Nanobody substitutions against 50S ribosomal protein L29

The target is 50S ribosomal protein L29: MQIKTNELIEILKNSRTHSLERIKALEINLFKYKQLNTKPPQQLTERIAKHKKKIKTIITLEDELKQSNQENWKF

The starting nanobody, numbered sequentially along its chain, is: QLQLVESGGGLVQAGGSMRLSCAASGSIDYSLMVWHRQAPGKQRELVAAIIVDPAMYDDSVKGRFTISRDNTKNTVYLQMNSLKVEDTAVYYCIRLYIKEPDKSYWGQGTQVTVSS

This is the structural model for those sequences.
């Protein structure tokens, strides 16, 4: 079975958009802790960092796939 | 050279569950990770693939199987639920590095046997 390069790009775009929306929601929660002058949960800051790292990886993959001459990825 | 080791296979009754693991000897960052299977006398077929969420699935396993990855542990998983006899096969973990599309790395396979 093959996966088309355009299908991979679409999956990456959708995942990037989802992670951006998650970061926006999590940053609203982070701002609430800053307003109360309290330390935010480590889990909250770790989730934001994980999404940011995921987005950097996705951008790199999108760029490489867009530059690739490979139309299909065989397994 | 990257090595992949599958584990977690065995014998299970139909309707049961099983989880496969694929441990990589190095980084799986920037990699498309794939589970294939090969039943006796049949060609290898794609089961599931993941680069980022959401994953991609063959229609025959959609809703029953879940592929996931943990890049910090260099490990890929396949959770198999509602197993059917037709899921009986050797399951292979495959890594495709995006920058080296001509090369794929294969594990040794792990046998899954589903009895009725």
């Amino acid at each position: 079975m093959q996966i088309k390069t355009n299908e991979l790009i679409e999956i990456l775009k959708n995942s990037r958009t989802h992670s951006l929306e998650r970061i926006k929601a999590l940053e609203i929660n982070l701002f609430k802790y800053k307003q109360l002058n309290t330390k935010p949960p480590q889990q909250l800051t770790e989730r934001i960092a994980k999404h940011k790292k995921k987005i950097k990886t996705i951008i790199t993959l999108e760029d490489e796939l867009k530059q690739s001459n490979q139309e299909n990825w065989k397994f | 050279q990257l090595q992949l080791v599958e584990s977690g296979g065995g014998l299970v009754q139909a309707g049961g569950s099983m989880r496969l693991s694929c441990a990589a000897s190095g980084s799986i960052d920037y990699s498309l990770m794939v589970w294939h299977r090969q039943a006796p006398g049949k060609q290898r077929e794609l089961v599931a693939a993941i680069i980022v969420d959401p994953a991609m699935y063959d229609d025959s396993v959609k809703g029953r199987f879940t592929i996931s990855r943990d890049n910090t542990k260099n490990t890929v998983y396949l959770q198999m639920n509602s197993l059917k006899v037709e899921d009986t096969a050797v399951y292979y973990c495959i890594r495709l590095y995006i920058k080296e599309p001509d090369k794929s790395y294969w594990g040794q396979g792990t046998q899954v046997t589903v009895s009725s």

Every structure and binding effect here comes from computed models of the complex, and none has been measured.

The first mutant, I51M in CDR2, is predicted to bind worse than the starting design. It trades a branched hydrophobic side chain for a longer, more flexible one. Neither version can be placed reliably on the target, so there are no contacts to explain the difference.

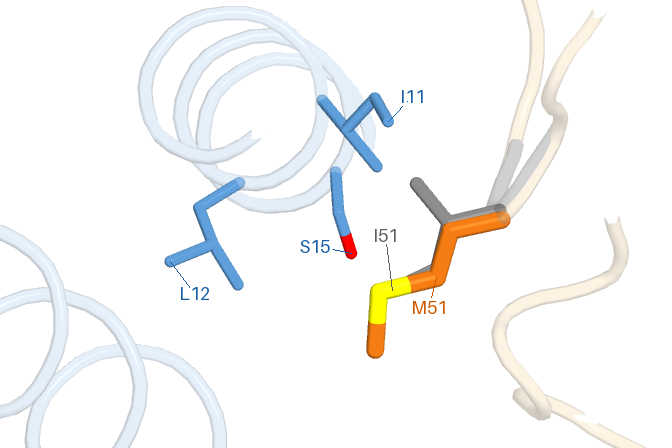
I51M near target Ile11, Leu12 and Ser15, with the old binder laid onto the new pose, the old side chain gray, the new one orange and target residues blue. Here and below, any dashes link polar atoms that lie close in one sampled model; the text counts only contacts that most of the models share.

Y30F, in CDR1, leaves predicted binding about the same. It removes only the tyrosine hydroxyl, and the nanobody's position on the target is still uncertain. The starting design remains the current lead.

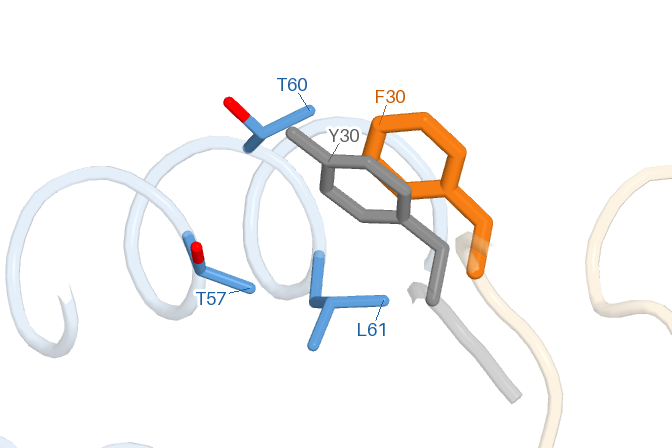
Y30F shown with target Thr57, Thr60 and Leu61.

P54A/L96K changes CDR2 and CDR3 together and is predicted to bind far better. The nanobody now has a credible binding mode, in which its Ala54 grazes target Ile11 and its Lys96 rests against target Phe75. Removing proline may free the CDR2 backbone, while lysine offers a hydrocarbon stem to the aromatic ring and can leave its charged tip exposed. Neither substitution is tested alone, so the credit can't be divided. Both go into the current lead.

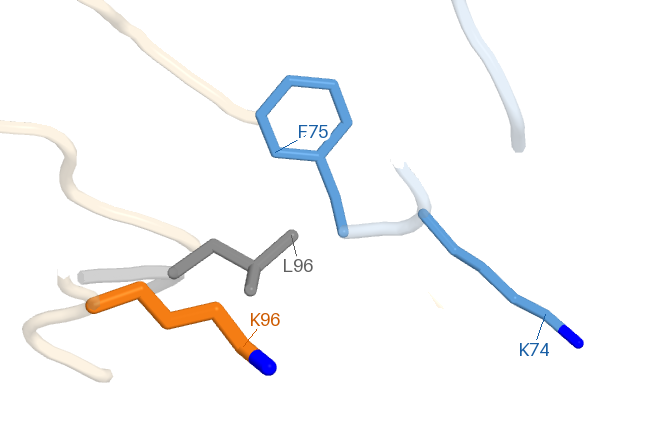
L96K beside target Lys74 and Phe75.

With M56Y in CDR2, modelled binding gets worse. The binder's Met56 touches both ends of the target chain, Met1 and Phe75, whereas tyrosine lies against target Ile3 instead. A flexible side chain probably follows this surface more easily than a rigid ring does, and methionine stays.

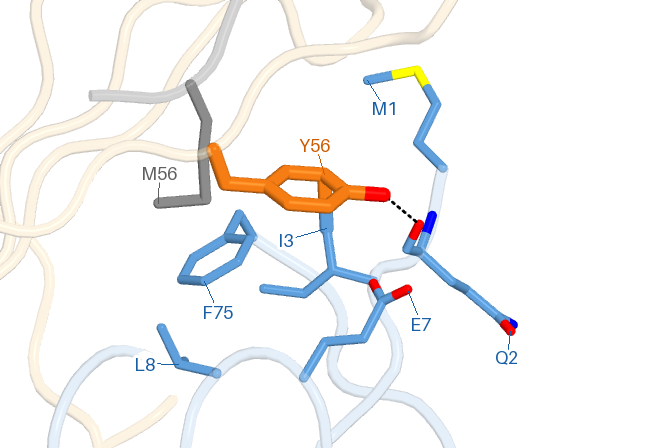
M56Y among target Met1, Ile3, Glu7, Leu8 and Phe75.

A54V/K99S, in CDR2 and CDR3, comes out about level with the current lead in predicted binding. Valine makes fuller contact with target Ile11 than alanine does, but the short serine hardly reaches target Glu64, which the binder's Lys99 lies against. A gain and a loss may cancel, or both may matter little. Neither substitution is kept.

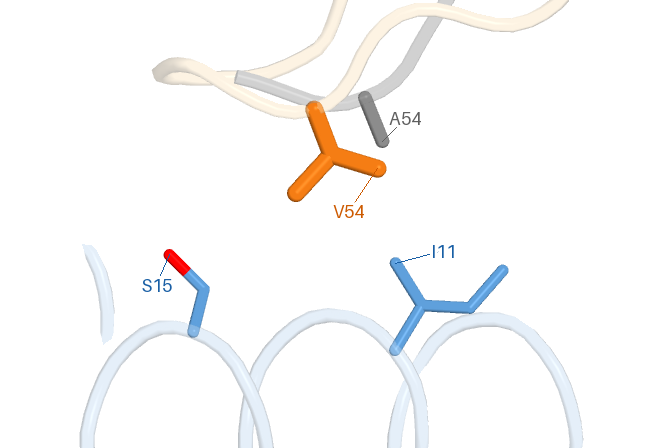
A54V next to target Ile11 and Ser15.

The CDR2 mutant I51E is expected to bind worse. The binder's Ile51 sits against Leu12 and Leu61, on the target's helices. Glutamate still reaches both and adds target Leu8, but it brings a charge among leucines, where shedding water is likely to be costly. Elsewhere, binder Ala54 and Met56 gain contact with target Ile11, and Met56 with target Ile3. Against that, the salt bridge from binder Asp29 to target Lys53 disappears, as do the contacts of binder Tyr30 and Ala49 with target Lys54 and Phe75, respectively.

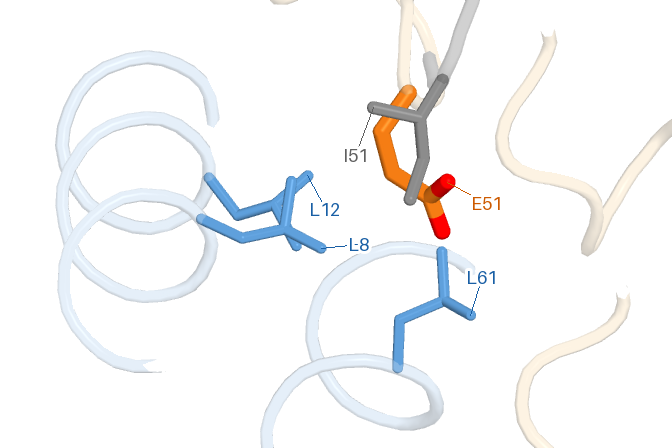
I51E with target Leu8, Leu12 and Leu61.

I51G, at the same position, makes predicted binding far worse. Glycine removes the side chain that meets target Leu12 and Leu61, and the model no longer settles on a trustworthy arrangement. Lost hydrophobic contact and a looser backbone could both contribute. With methionine and glutamate also doing worse, the site seems to favor the shape of isoleucine as well as its nonpolar character.

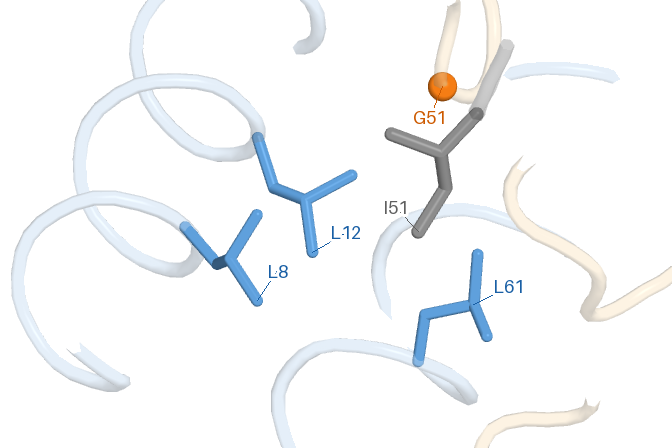
I51G shown alongside target Leu8, Leu12 and Leu61.

Predicted binding is essentially unchanged by Y57V in CDR2. Tyrosine and valine each just brush target Met1, which suggests that the ring adds little to the interface. The current lead keeps its tyrosine.

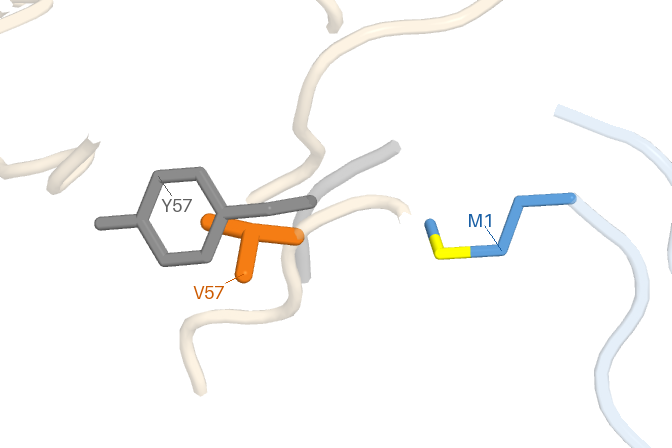
Y57V near target Met1.

Y30R, in CDR1, is predicted to bind far better. The binder's Tyr30 lies against target Lys54 and Thr57, while arginine only skims target Thr57, Thr60 and Leu61, so the local contacts don't explain the gain. The wider interface shifts, though. Binder Leu32, Leu46 and Ala54 pick up target Leu8, Ile3 and Ile11, respectively. Meanwhile binder Asp29 loses its salt bridge to target Lys53, and binder Ala49 and Met56 leave target Phe75. One reading is that the nanobody now sits more snugly against the target's hydrophobic N-terminal segment. Y30R joins the current lead.

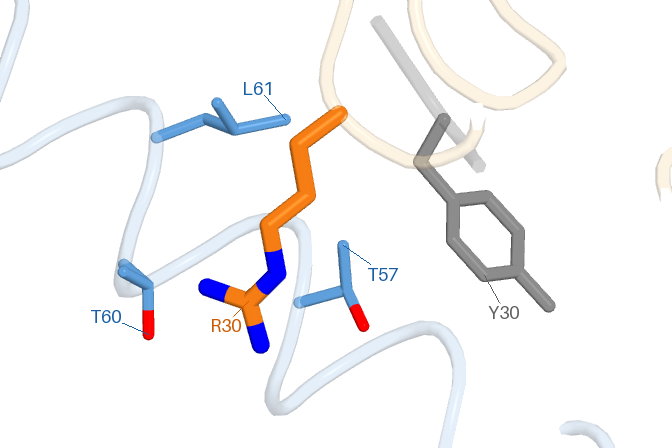
Y30R with target Thr57, Thr60 and Leu61, the old binder superimposed on the new pose.

For V34L/I98N, in CDR1 and CDR3, the prediction is far worse binding. Binder position 34 touches target Phe75 with either side chain. The binder's Ile98 spans target Glu64, Leu65 and Trp73, whereas asparagine keeps Trp73 and hydrogen bonds to Glu64 but gives up Leu65. Binder Ile94, Lys99 and Pro101 also lose their respective contacts with target Phe75, Glu64 and Trp73, although binder Arg30 gains a salt bridge to Glu64. The new polar contacts apparently don't make up for looser CDR3 packing, but the larger leucine may share the blame.

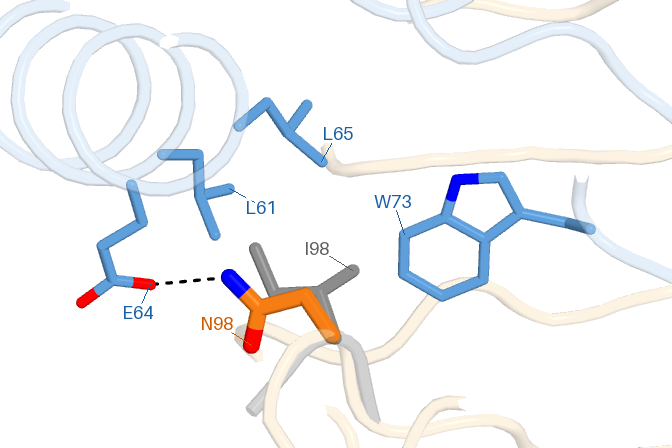
I98N among target Leu61, Glu64, Leu65 and Trp73.

M56K/S104W, in CDR2 and CDR3, binds worse in the model. In the current lead, Met56 covers target Ile3, Glu7 and Ile11. Lysine retains only Ile3 and forms no salt bridge with Glu7, despite the opposite charges. The binder's Ser104 lightly touches target Lys74 and Phe75, and tryptophan finds no consistent partner. The reduced coverage at position 56 is a plausible cause, though the two effects can't be separated.

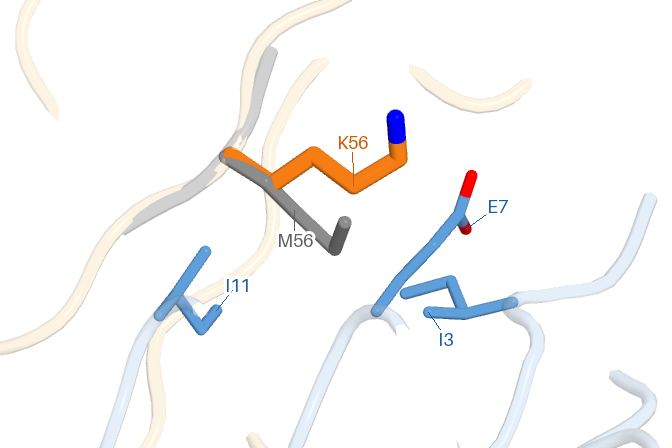
M56K beside target Ile3, Glu7 and Ile11.

The CDR1 substitution L32M is predicted to bind worse. Both side chains reach target Leu8 and Phe75, so the visible differences lie elsewhere. Binder Ala49 regains target Phe75, but binder Leu46 and Met56 lose target Ile3, and binder Ala54 loses target Ile11. This reverses part of the shift seen with Y30R, suggesting that the branched leucine helps hold that arrangement.

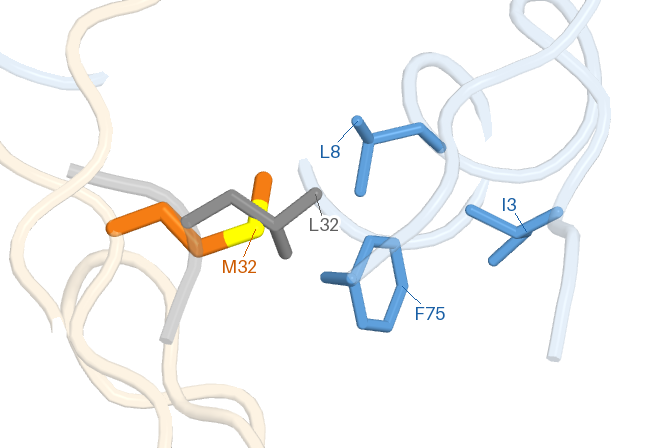
L32M with target Ile3, Leu8 and Phe75.

A55L in CDR2 gives worse computed binding. Alanine and leucine both make only glancing contact with target Ile11, so the added bulk buys no extra packing. The contacts don't show why it does harm.

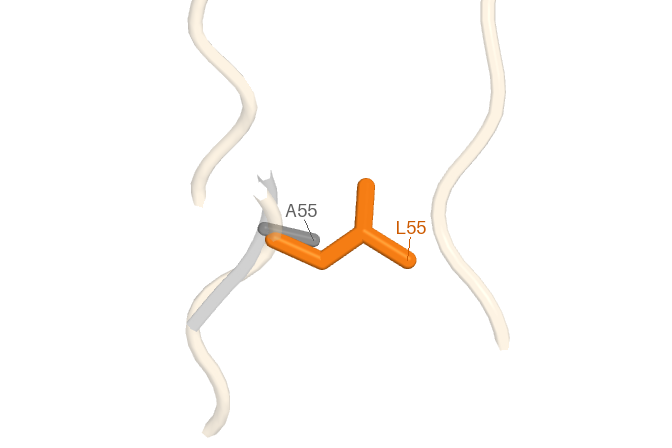
A55L, with no target residue close enough to be drawn.

With S104A in CDR3, expected binding stays about where it is. The serine's faint contact with target Lys74 and Phe75 gives way to no lasting contact at all. Its hydroxyl appears dispensable in this background, but alanine offers no advantage and isn't carried forward.

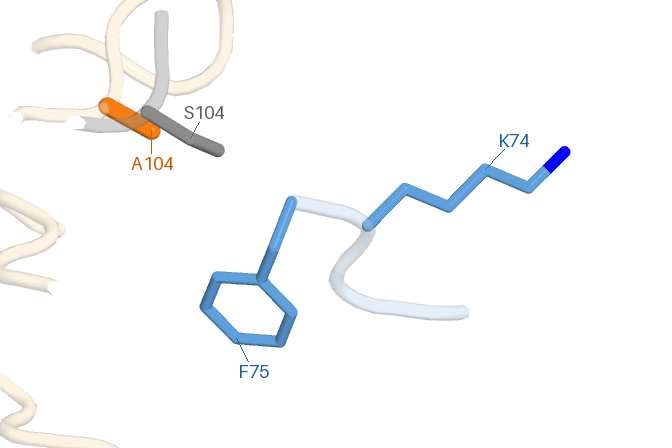
S104A near target Lys74 and Phe75.

K96Y, also in CDR3, is predicted to bind far worse. In the current lead, Lys96 lies against target Trp73 and Phe75 and hydrogen bonds to the backbone of target Lys74. Tyrosine preserves a hydrogen bond to that backbone and the Phe75 contact, but it loses Trp73, and binder Ile94 comes away from Phe75. A slender, flexible side chain seems to fit these two target aromatics better than another ring does.

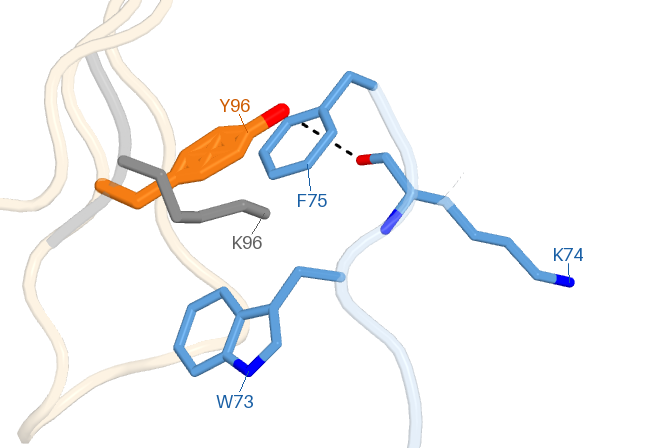
K96Y alongside target Trp73, Lys74 and Phe75.

Modelled binding is worse for the CDR3 mutant I94Y. Either side chain contacts target Phe75, and with tyrosine binder Ala49 reaches it too. However, binder Leu32, Leu46 and Val52 separate from target Leu8, Ile3 and Leu12, respectively. The larger ring may wedge the target's N-terminal segment away from the nanobody.

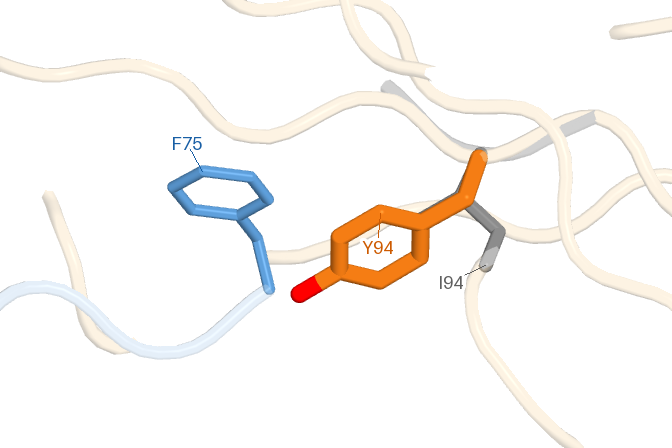
I94Y beside target Phe75, with the old binder overlaid on the new pose.

Y97R, in CDR3, is predicted to bind better. Tyrosine and arginine both sit at the fringe of target Trp73, and the new contact appears elsewhere, between binder Ser104 and target Phe75. The benefit may therefore come indirectly, through a small adjustment of the loop, since the contacts at position 97 don't account for it. Y97R is added to the current lead.

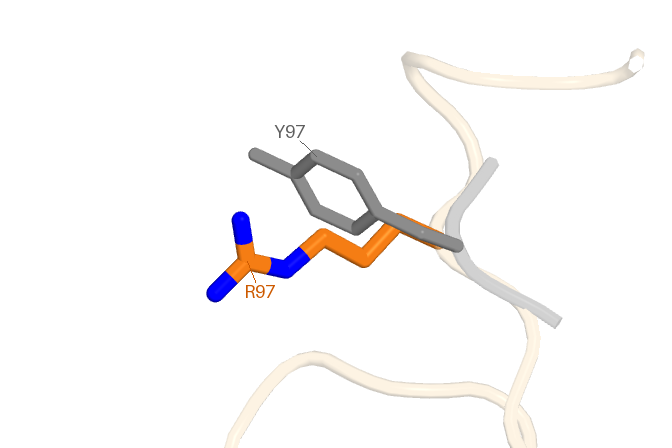
Y97R, with no target residue near enough to appear.

I94V/S104L makes two CDR3 substitutions, and predicted binding is worse. Valine, a carbon shorter than isoleucine, scarcely reaches target Phe75, while leucine at binder position 104 maintains contact with that ring. Binder Trp106 also loses Phe75, and binder Lys96 loses its hydrogen bond to the backbone of target Lys74. The fit around the target's C-terminus seems to loosen, though either substitution could be responsible. Neither is kept.

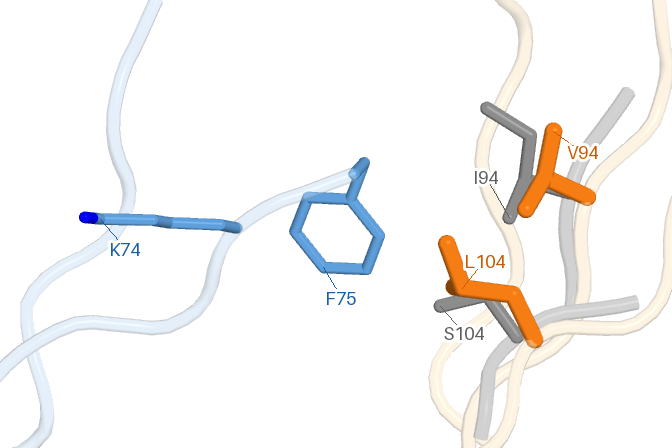
I94V/S104L with target Lys74 and Phe75.

The best design overall is Y30R/P54A/L96K/Y97R, which has a confidently modelled interface and is predicted to bind far better than the start. Its sequence is: QLQLVESGGGLVQAGGSMRLSCAASGSIDRSLMVWHRQAPGKQRELVAAIIVDAAMYDDSVKGRFTISRDNTKNTVYLQMNSLKVEDTAVYYCIRKRIKEPDKSYWGQGTQVTVSS

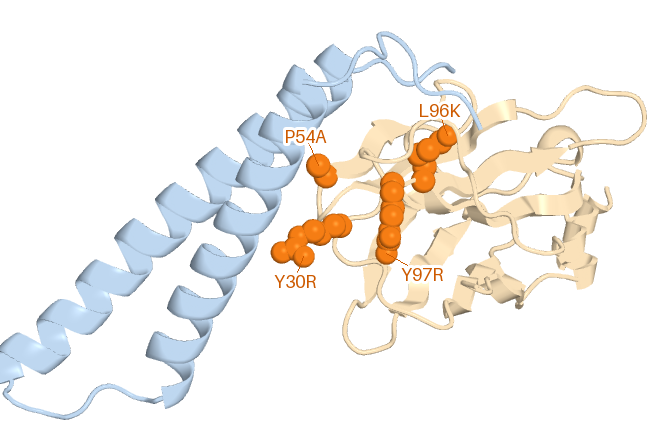
The whole final complex, with the target pale blue, the binder pale orange and the side chains that differ from the start as orange spheres.

For this target, the predictions favor a binder that closely surrounds the C-terminal Phe75. The nanobody does so with Leu32 and Val34 from CDR1, Ile94, Lys96 and Ser104 from CDR3, and His36, Leu46 and Trp106 from the framework. Branched aliphatic side chains do best at positions 32 and 94. Lysine suits position 96, where it reaches both target Trp73 and Phe75 and bonds to the backbone between them. Next to this, binder Ile98 and Pro101 cover Trp73, and binder Lys99 forms a salt bridge with target Glu64.

Along the target's helices and N-terminus, the models favor a largely nonpolar CDR2. That means isoleucine at 51 against target Leu12 and Leu61, and flexible methionine at 56 across target Met1, Ile3, Glu7 and Ile11. Binder Val52 and Ala54 extend this surface, and binder Asp53 adds polar links to target Ser15 and Lys54. At the edge of the interface, arginine is favored over tyrosine at binder positions 30 and 97, for reasons the direct contacts leave open.

The predictions argue against glutamate, glycine or methionine at binder position 51, tyrosine at 56, 94 or 96, methionine at 32 and leucine at 55. Replacing Ile98 with asparagine or Met56 with lysine also looks risky, although that evidence comes only from double mutants. Across the core of this interface, they favor well-fitted aliphatic side chains over added aromatic bulk.